The target was parvalbumin: MSLASILPAEAIGNAIRECQAPESFCHKKFFQLCGLTSKSPQDVKVIFSILDNDGSGFIEEEELKFFLQRFSPNARILTENETKKFLLAADEDNDGKIGAEGFSTNILLLEINFL

The starting minibinder was: SKAEAERRARKAYLFARFHINEMRRAVIAIEAMEHPSERIKVLVELLIRRAIRTRRLLIRMIKKHPNNQQFKRLLKQVIKILAFFLRVRKKMNQ

A model of the two together, with the target as the first chain:
């Protein structure tokens, strides 16, 4: 199952276009543009499982820099700064990894951050 | 080494401060809600877990760096934040 089967292709395209320039990626804005703010907590878990390619339960920093390519294969690699900012927001244990809870918390927080 | 321990302490401080600030914004938003959705109920459970993890990290850092008052200041904040989320969960379960 691909992310395009869960998220609208047009929304993915718009989100990628908004972050083409280096240092223009913001994970909260990207998730909002992709339509993740309307997804149930269960759908968010499914999306995390697709991103967790090796099934380890975690997304490590070296995998995270390729985040945009999971949505569009031709997308750029995140800069080190973008990757570290995203990791900081989603890393629950300060161990350099994103788990399902950290990912879900950040997406569910989007409902609040735009009130 | 001493330099490495200081770098780890700085990283832990910035990590805890960032998450505490994010949780504080969530406190303000949730406090203003009259009828929180099921999504907000799930979020509150996750924020309780985040607050507990942040508190645990800060307790470890205070033990390792007892002269660092920044960790003690953050600990007081996260304790208040956790107490708020626990009250909200209790109200939501009534």
């Amino acid at each position: 199952m691909s992310l395009a089967s869960i998220l609208p292709a047009e929304a993915i395209g718009n989100a990628i276009r908004e972050c083409q320039a280096p240092e223009s990626f913001c994970h909260k804005k990207f998730f909002q543009l992709c339509g993740l703010t309307s997804k149930s907590p269960q759908d968010v878990k499914v999306i995390f499982s697709i991103l967790d390619n090796d099934g380890s339960g975690f997304i490590e920093e070296e995998e995270l820099k390729f985040f945009l390519q999971r949505f569009s294969p031709n997308a750029r690699i995140l800069t080190e700064n973008e990757t570290k900012k995203f990791l900081l927001a989603a890393d629950e244990d300060n161990d350099g990894k994103i788990g399902a809870e950290g990912f879900s918390t950040n997406i569910l927080l989007l409902e609040i951050n735009f009130l | 080494s001493k330099a490495e321990a200081e770098r780890r302490a700085r990283k832990a401080y910035l990590f805890a401060r960032f998450h505490i600030n994010e949780m504080r914004r969530a406190v303000i938003a949730i406090e203003a809600m009259e009828h929180p959705s099921e999504r907000i109920k799930v979020l509150v459970e996750l924020l309780i877990r985040r607050a507990i993890r942040t508190r645990r990290l800060l307790i470890r850092m205070i033990k390792k760096h007892p002269n660092n008052q920044q960790f003690k200041r953050l600990l007081k904040q996260v304790i208040k934040i956790l107490a708020f989320f626990l009250r909200v969960r209790k109200k939501m379960n009534q």

Every structure and every effect on binding described here was predicted by computation, and none was measured.

The first variant, R39K in the binder's second helix, was predicted to bind better than the starting design. The arginine had hydrogen-bonded to the backbone of target T37 and K39, rested against target P41 and formed a salt bridge with target E111. Lysine preserved all of this and also reached target L108, while binder R53 gained a salt bridge with target E92. The slimmer cation may have fitted better where charged and nonpolar surfaces met. This variant became the incumbent.

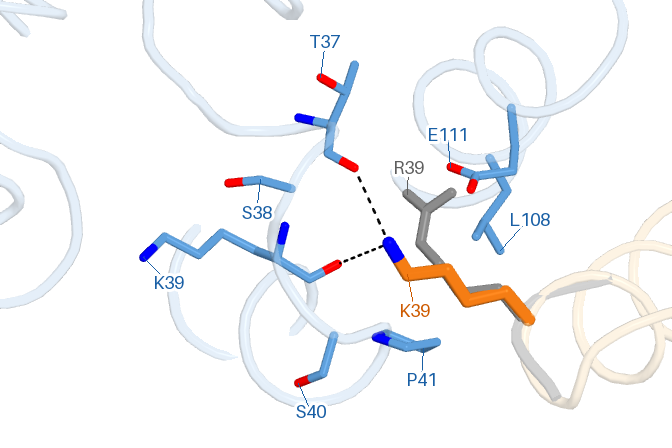
R39K beside target T37, K39, P41, L108 and E111, with the old side chain gray, the new one orange and target residues blue. Here and below, any dashes link polar atoms that lie close in one sampled model; the description keeps to bonds found in a majority of the models.

V78L, in the third helix, was predicted to be neutral. Neither valine nor leucine made lasting contact with the target, and small shifts around binder R49 and R50 had no evident net effect. The incumbent was retained.

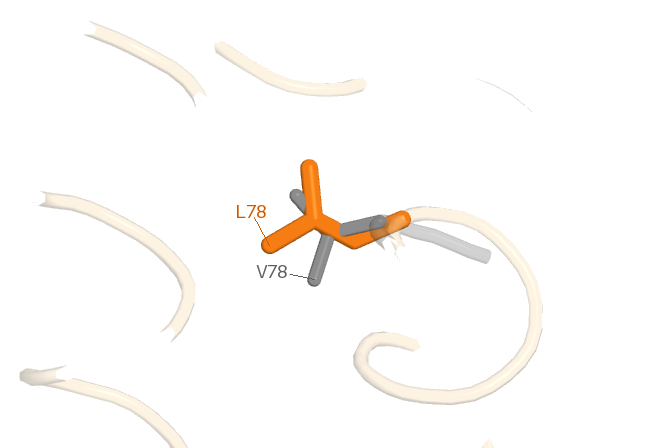
V78L, with no target residue near enough to be drawn.

In the first helix, H19M was predicted to weaken binding and was discarded. Histidine had hydrogen-bonded to the backbone of target L88 and D91 and lain against A89. Methionine only grazed this stretch, and binder F15 and F18 both lost contact with target L88. A hydrogen-bond donor here probably helped seat the neighboring aromatic rings, a role methionine could not fill.

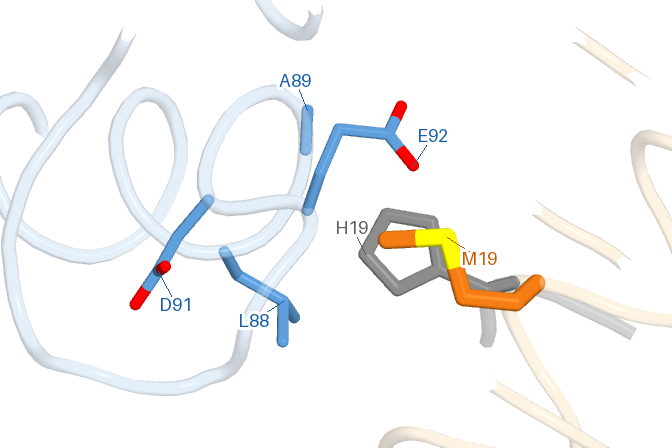
H19M with target L88, A89, D91 and E92.

Predicted binding was essentially unchanged by A5R. This position, near the start of the first helix, engaged the target with neither side chain, so the added charge had no steady partner. Alanine stayed.

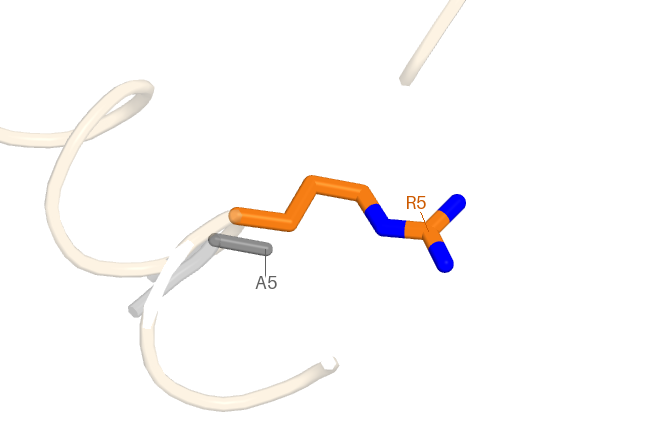
A5R, with no target residue within drawing range.

K11N, farther along the same helix, was also predicted to be neutral and was not kept. Lysine had donated a hydrogen bond to target N94, which the shorter asparagine hardly reached. That bond seemed to contribute little, as is common for polar contacts that compete with water.

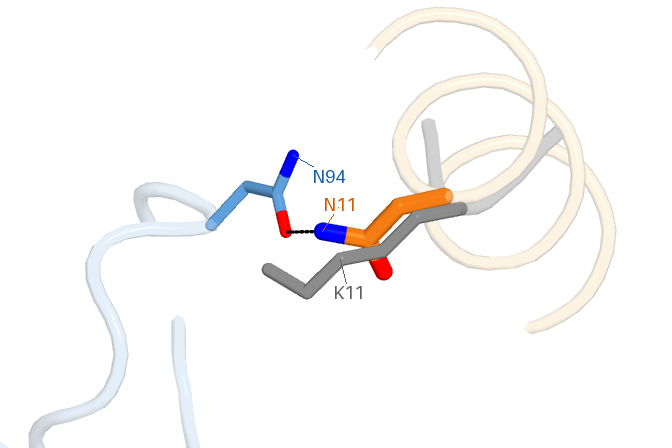
K11N near target N94.

The first-helix mutation R25Q was predicted to strengthen binding. Arginine had placed its positive charge close to that of target K28, whereas the uncharged glutamine settled against target F114. Relief of repulsion, the new packing or both could account for the gain. It came even though binder H19 lost its contacts with target A89 and D91, and binder K39 its contact with target P41. The incumbent now carried R39K and R25Q.

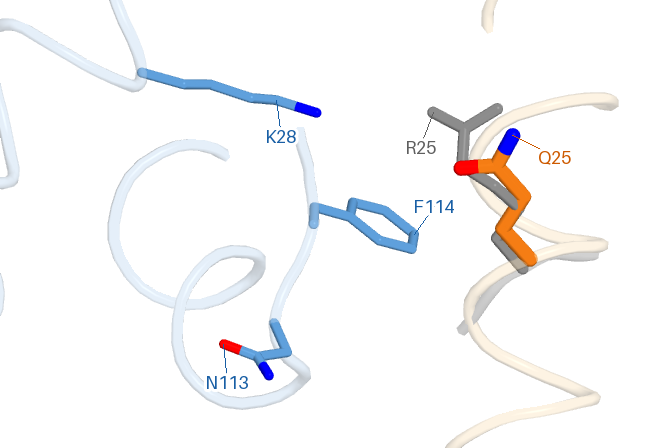
R25Q with target K28, N113 and F114.

One helical turn away, E22K was predicted to be deleterious. Glutamate had formed a salt bridge with target K28 and touched F114, but lysine found no stable contact at all. Reversing the charge presumably turned attraction into repulsion, restoring the kind of mismatch that R25Q had removed. The incumbent kept E22.

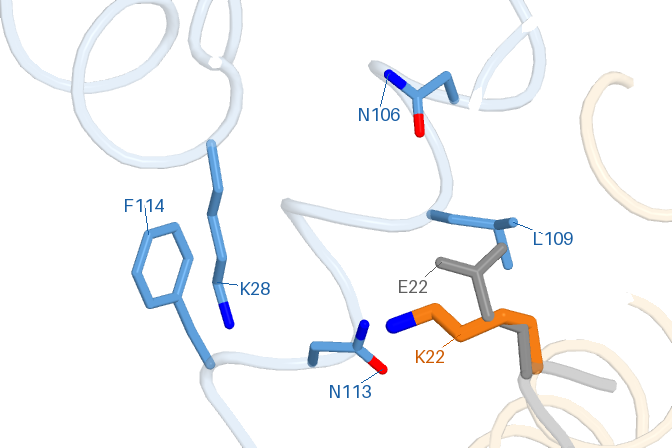
E22K with target K28, N106, L109 and F114.

K76R left predicted binding about where it had been. The mutation exchanged one cation for another at a third-helix position where neither had a steady partner on the target, and it was not carried forward.

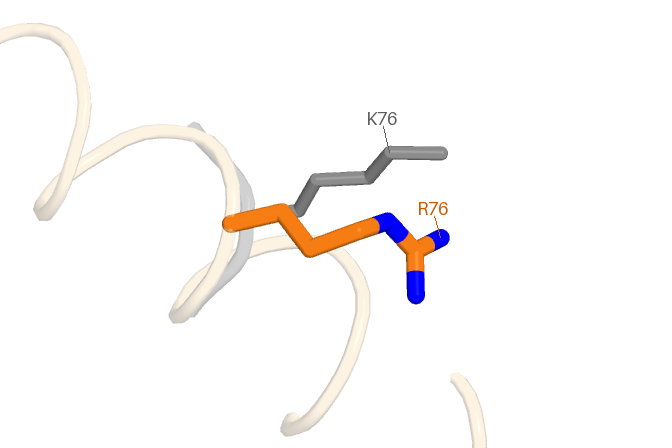
K76R, with no target residue close enough to show.

The A26L variant, altered in the first helix, was predicted to bind about as well as the incumbent. Alanine had only skimmed target L109, I112 and F114, while leucine packed against L109 and I112. Other contacts were traded, with binder I30 taking over from A29 against target I112. The extra bulk may have redistributed the packing without improving it overall, and alanine was retained.

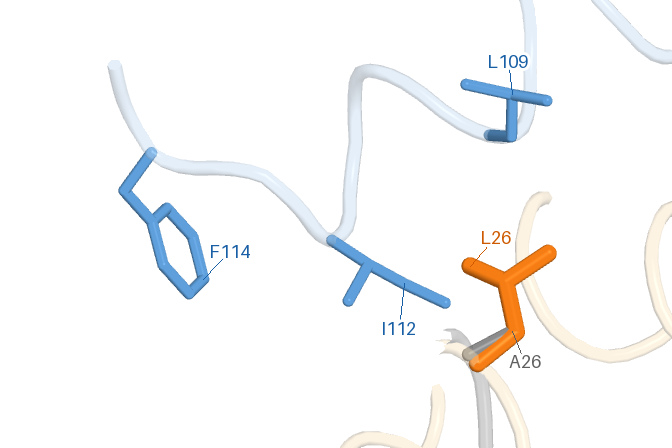
A26L facing target L109, I112 and F114.

F85L, in the third helix, was predicted to have no appreciable effect. Neither side chain was in sustained contact with parvalbumin. Binder E22 picked up a contact with target L109, but the incumbent stood.

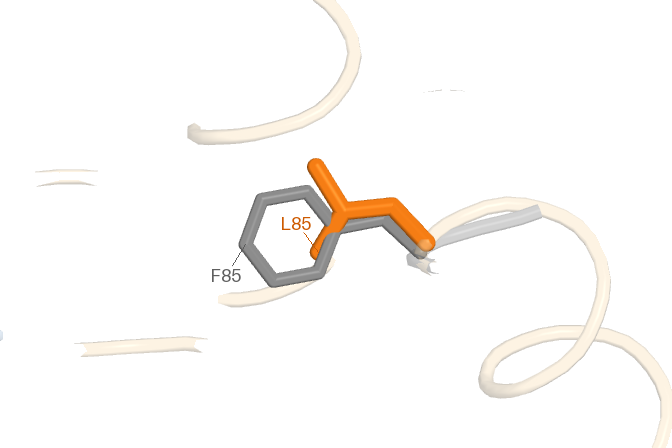
F85L, with no target residue near enough to appear.

E22H was predicted to weaken binding severely and was rejected. Histidine scarcely touched target K28, so the salt bridge disappeared, and both this position and binder Q25 lost their packing against target F114. Together with E22K, the result suggested that the site depended on a negative charge. The additional loss at Q25 might explain why a largely neutral ring fared worse than a reversed charge.

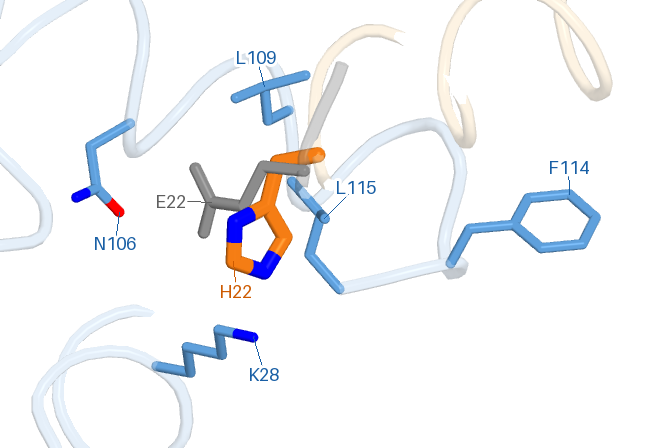
E22H with target K28, N106, L109 and F114.

Near the end of the first helix, I30L was predicted to be neutral. Isoleucine had merely brushed target I112, and its isomer made no persistent contact. There was apparently little to lose here, and the mutation was not adopted.

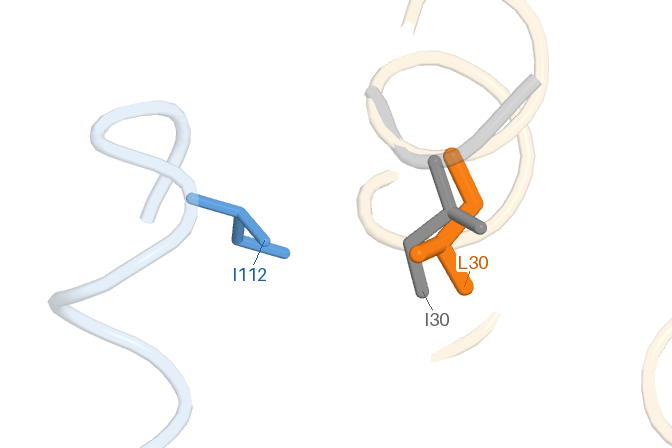
I30L near target I112.

The second-helix variant L43V was predicted to bind far worse than the incumbent. Leucine had lain against target L108 and L109, but valine reached only L108. The loss spread along the helix: binder K39 and V42 came away from target L108, and binder L46 from target S104. The shorter, β-branched side chain probably left this hydrophobic patch underfilled and unsettled its neighbors. Leucine stayed.

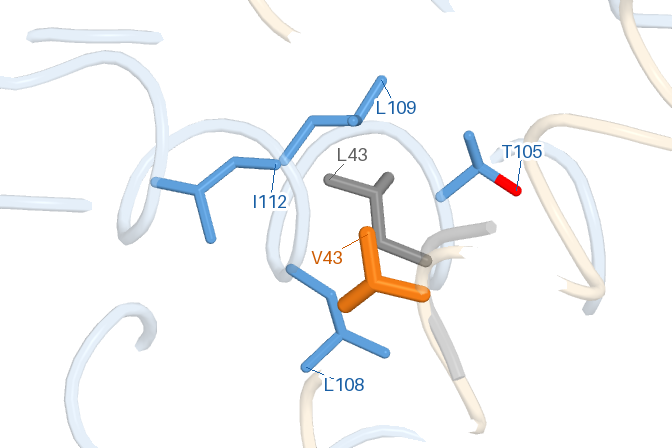
L43V with target T105, L108, L109 and I112.

F18V, in the first helix, was predicted to be deleterious and was set aside. The phenyl ring had covered target L88 and A89, whereas valine held only L88. Binder Q25 also lost target F114. New contacts elsewhere, including binder H19 with target E92, apparently did not make up for the smaller nonpolar surface.

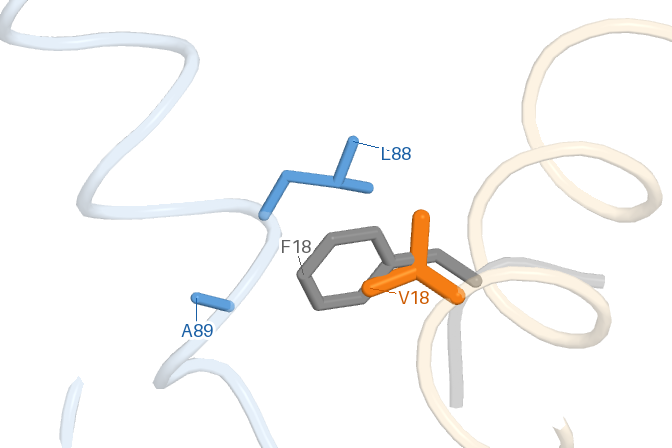
F18V beside target L88 and A89.

A large loss of binding was predicted for R53Y in the second helix. Arginine had formed salt bridges across an acidic cluster made up of target E92, D93 and E101. Tyrosine touched D93 and hydrogen-bonded to its backbone, but offered no countercharge, and binder R50 lost its own salt bridge with target E92. A neutral hydrogen bond seemed a poor substitute for this ionic network, and the incumbent kept R53.

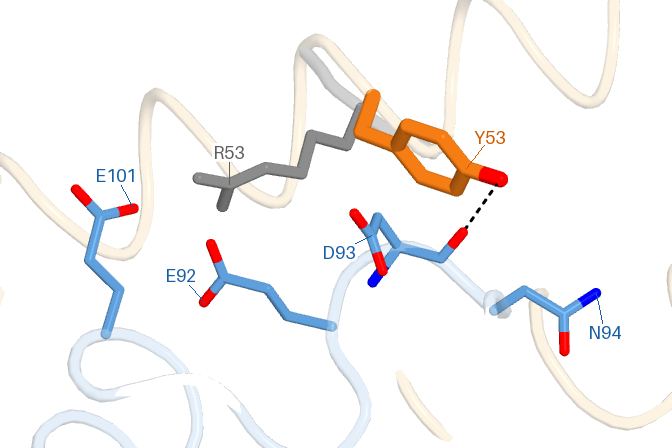
R53Y with target E92, D93, N94 and E101.

H19K was predicted to neither strengthen nor weaken binding appreciably. In the incumbent, histidine hydrogen-bonded to the backbone of target L88. Lysine bonded to the backbone of target L88, A89 and D91 and added a salt bridge with E92. Its tolerance, in contrast to methionine, fitted a need for a donor here. The cost of desolvating and ordering a flexible cation may have offset the extra bonds, and histidine was retained.

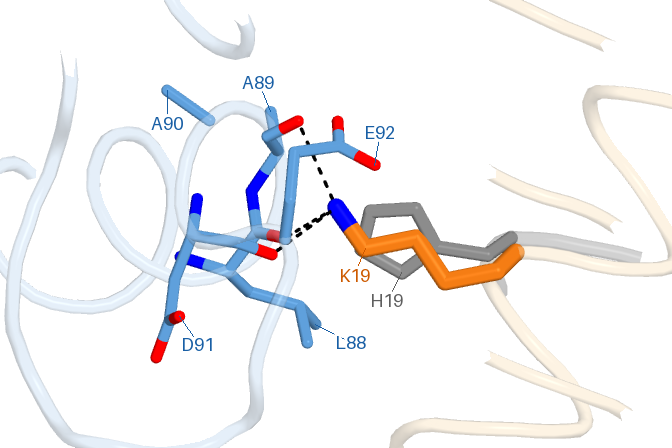
H19K with target L88, A89, D91 and E92.

L46K, in the second helix, was predicted to be strongly deleterious and was dropped. Leucine had packed against target E101, S104 and T105. Lysine looked well connected, with a salt bridge to target E101, a hydrogen bond to S104 and packing that extended to L108. However, binder R53 lost its bridge to target E101, and binder Q25 its contact with target F114. The new charge may have competed for an acid that was already paired, while paying to enter a site suited to a nonpolar group.

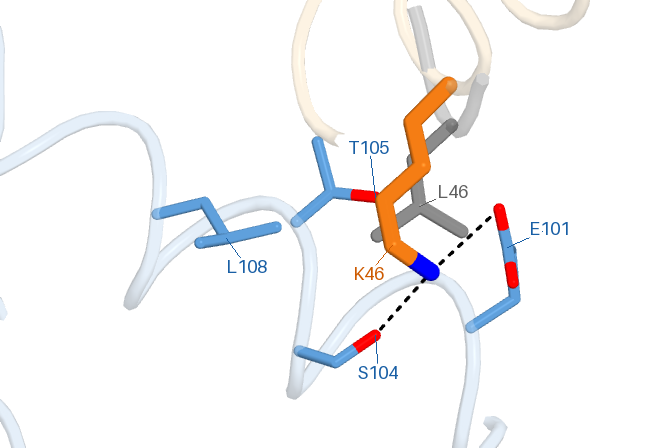
L46K with target E101, S104, T105 and L108.

The F18W variant was predicted to bind worse, and phenylalanine remained. Tryptophan lay against target L88 and A89 just as phenylalanine had, so the contacts did not explain the difference. With valine also disfavored, the site may have preferred the particular size and shape of a phenyl ring.

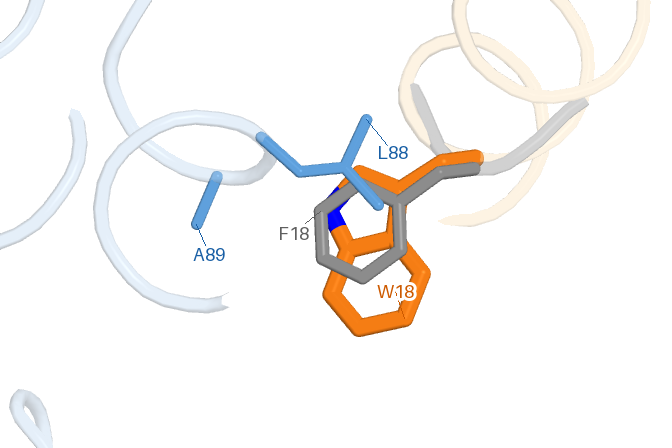
F18W beside target L88 and A89.

The best design overall carried R39K and R25Q. It was predicted to bind better than the starting design, and its interface was modelled with confidence.

Its sequence was: SKAEAERRARKAYLFARFHINEMRQAVIAIEAMEHPSEKIKVLVELLIRRAIRTRRLLIRMIKKHPNNQQFKRLLKQVIKILAFFLRVRKKMNQ

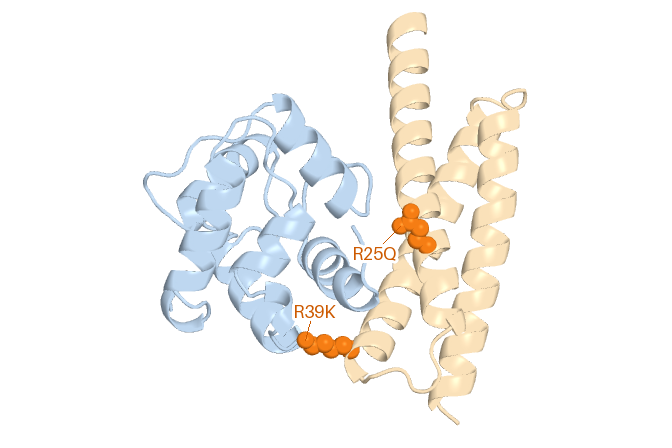
The final complex, with parvalbumin pale blue, the binder pale orange and the side chains changed by R25Q and R39K shown as orange spheres.

The predictions favored a binder whose first two helices matched parvalbumin's charges patch by patch. Near target K28, this meant an acid at binder position 22 and an uncharged glutamine in place of arginine at 25. The acidic cluster of target E92, D93 and E101 favored arginine at binder position 53, alongside R49 and R50. At binder position 39, lysine was preferred to arginine for pairing with target E111 while touching L108. Among these charges, the favored side chains were well fitted and nonpolar: binder L43 against target L108 and L109, binder L46 against target E101, S104 and T105, and binder F18 against target L88 and A89. Binder position 19 appeared to need a hydrogen-bond donor for the target backbone around L88.

The changes to avoid, by the same predictions, were removing the charge at binder position 22 or 53, placing a cation near target K28, shortening binder L43, putting lysine at 46, removing the donor at 19, and making F18 smaller or larger. Mutations in the third helix or at the fringe of the interface made little difference, and added contacts alone did not ensure better predicted binding.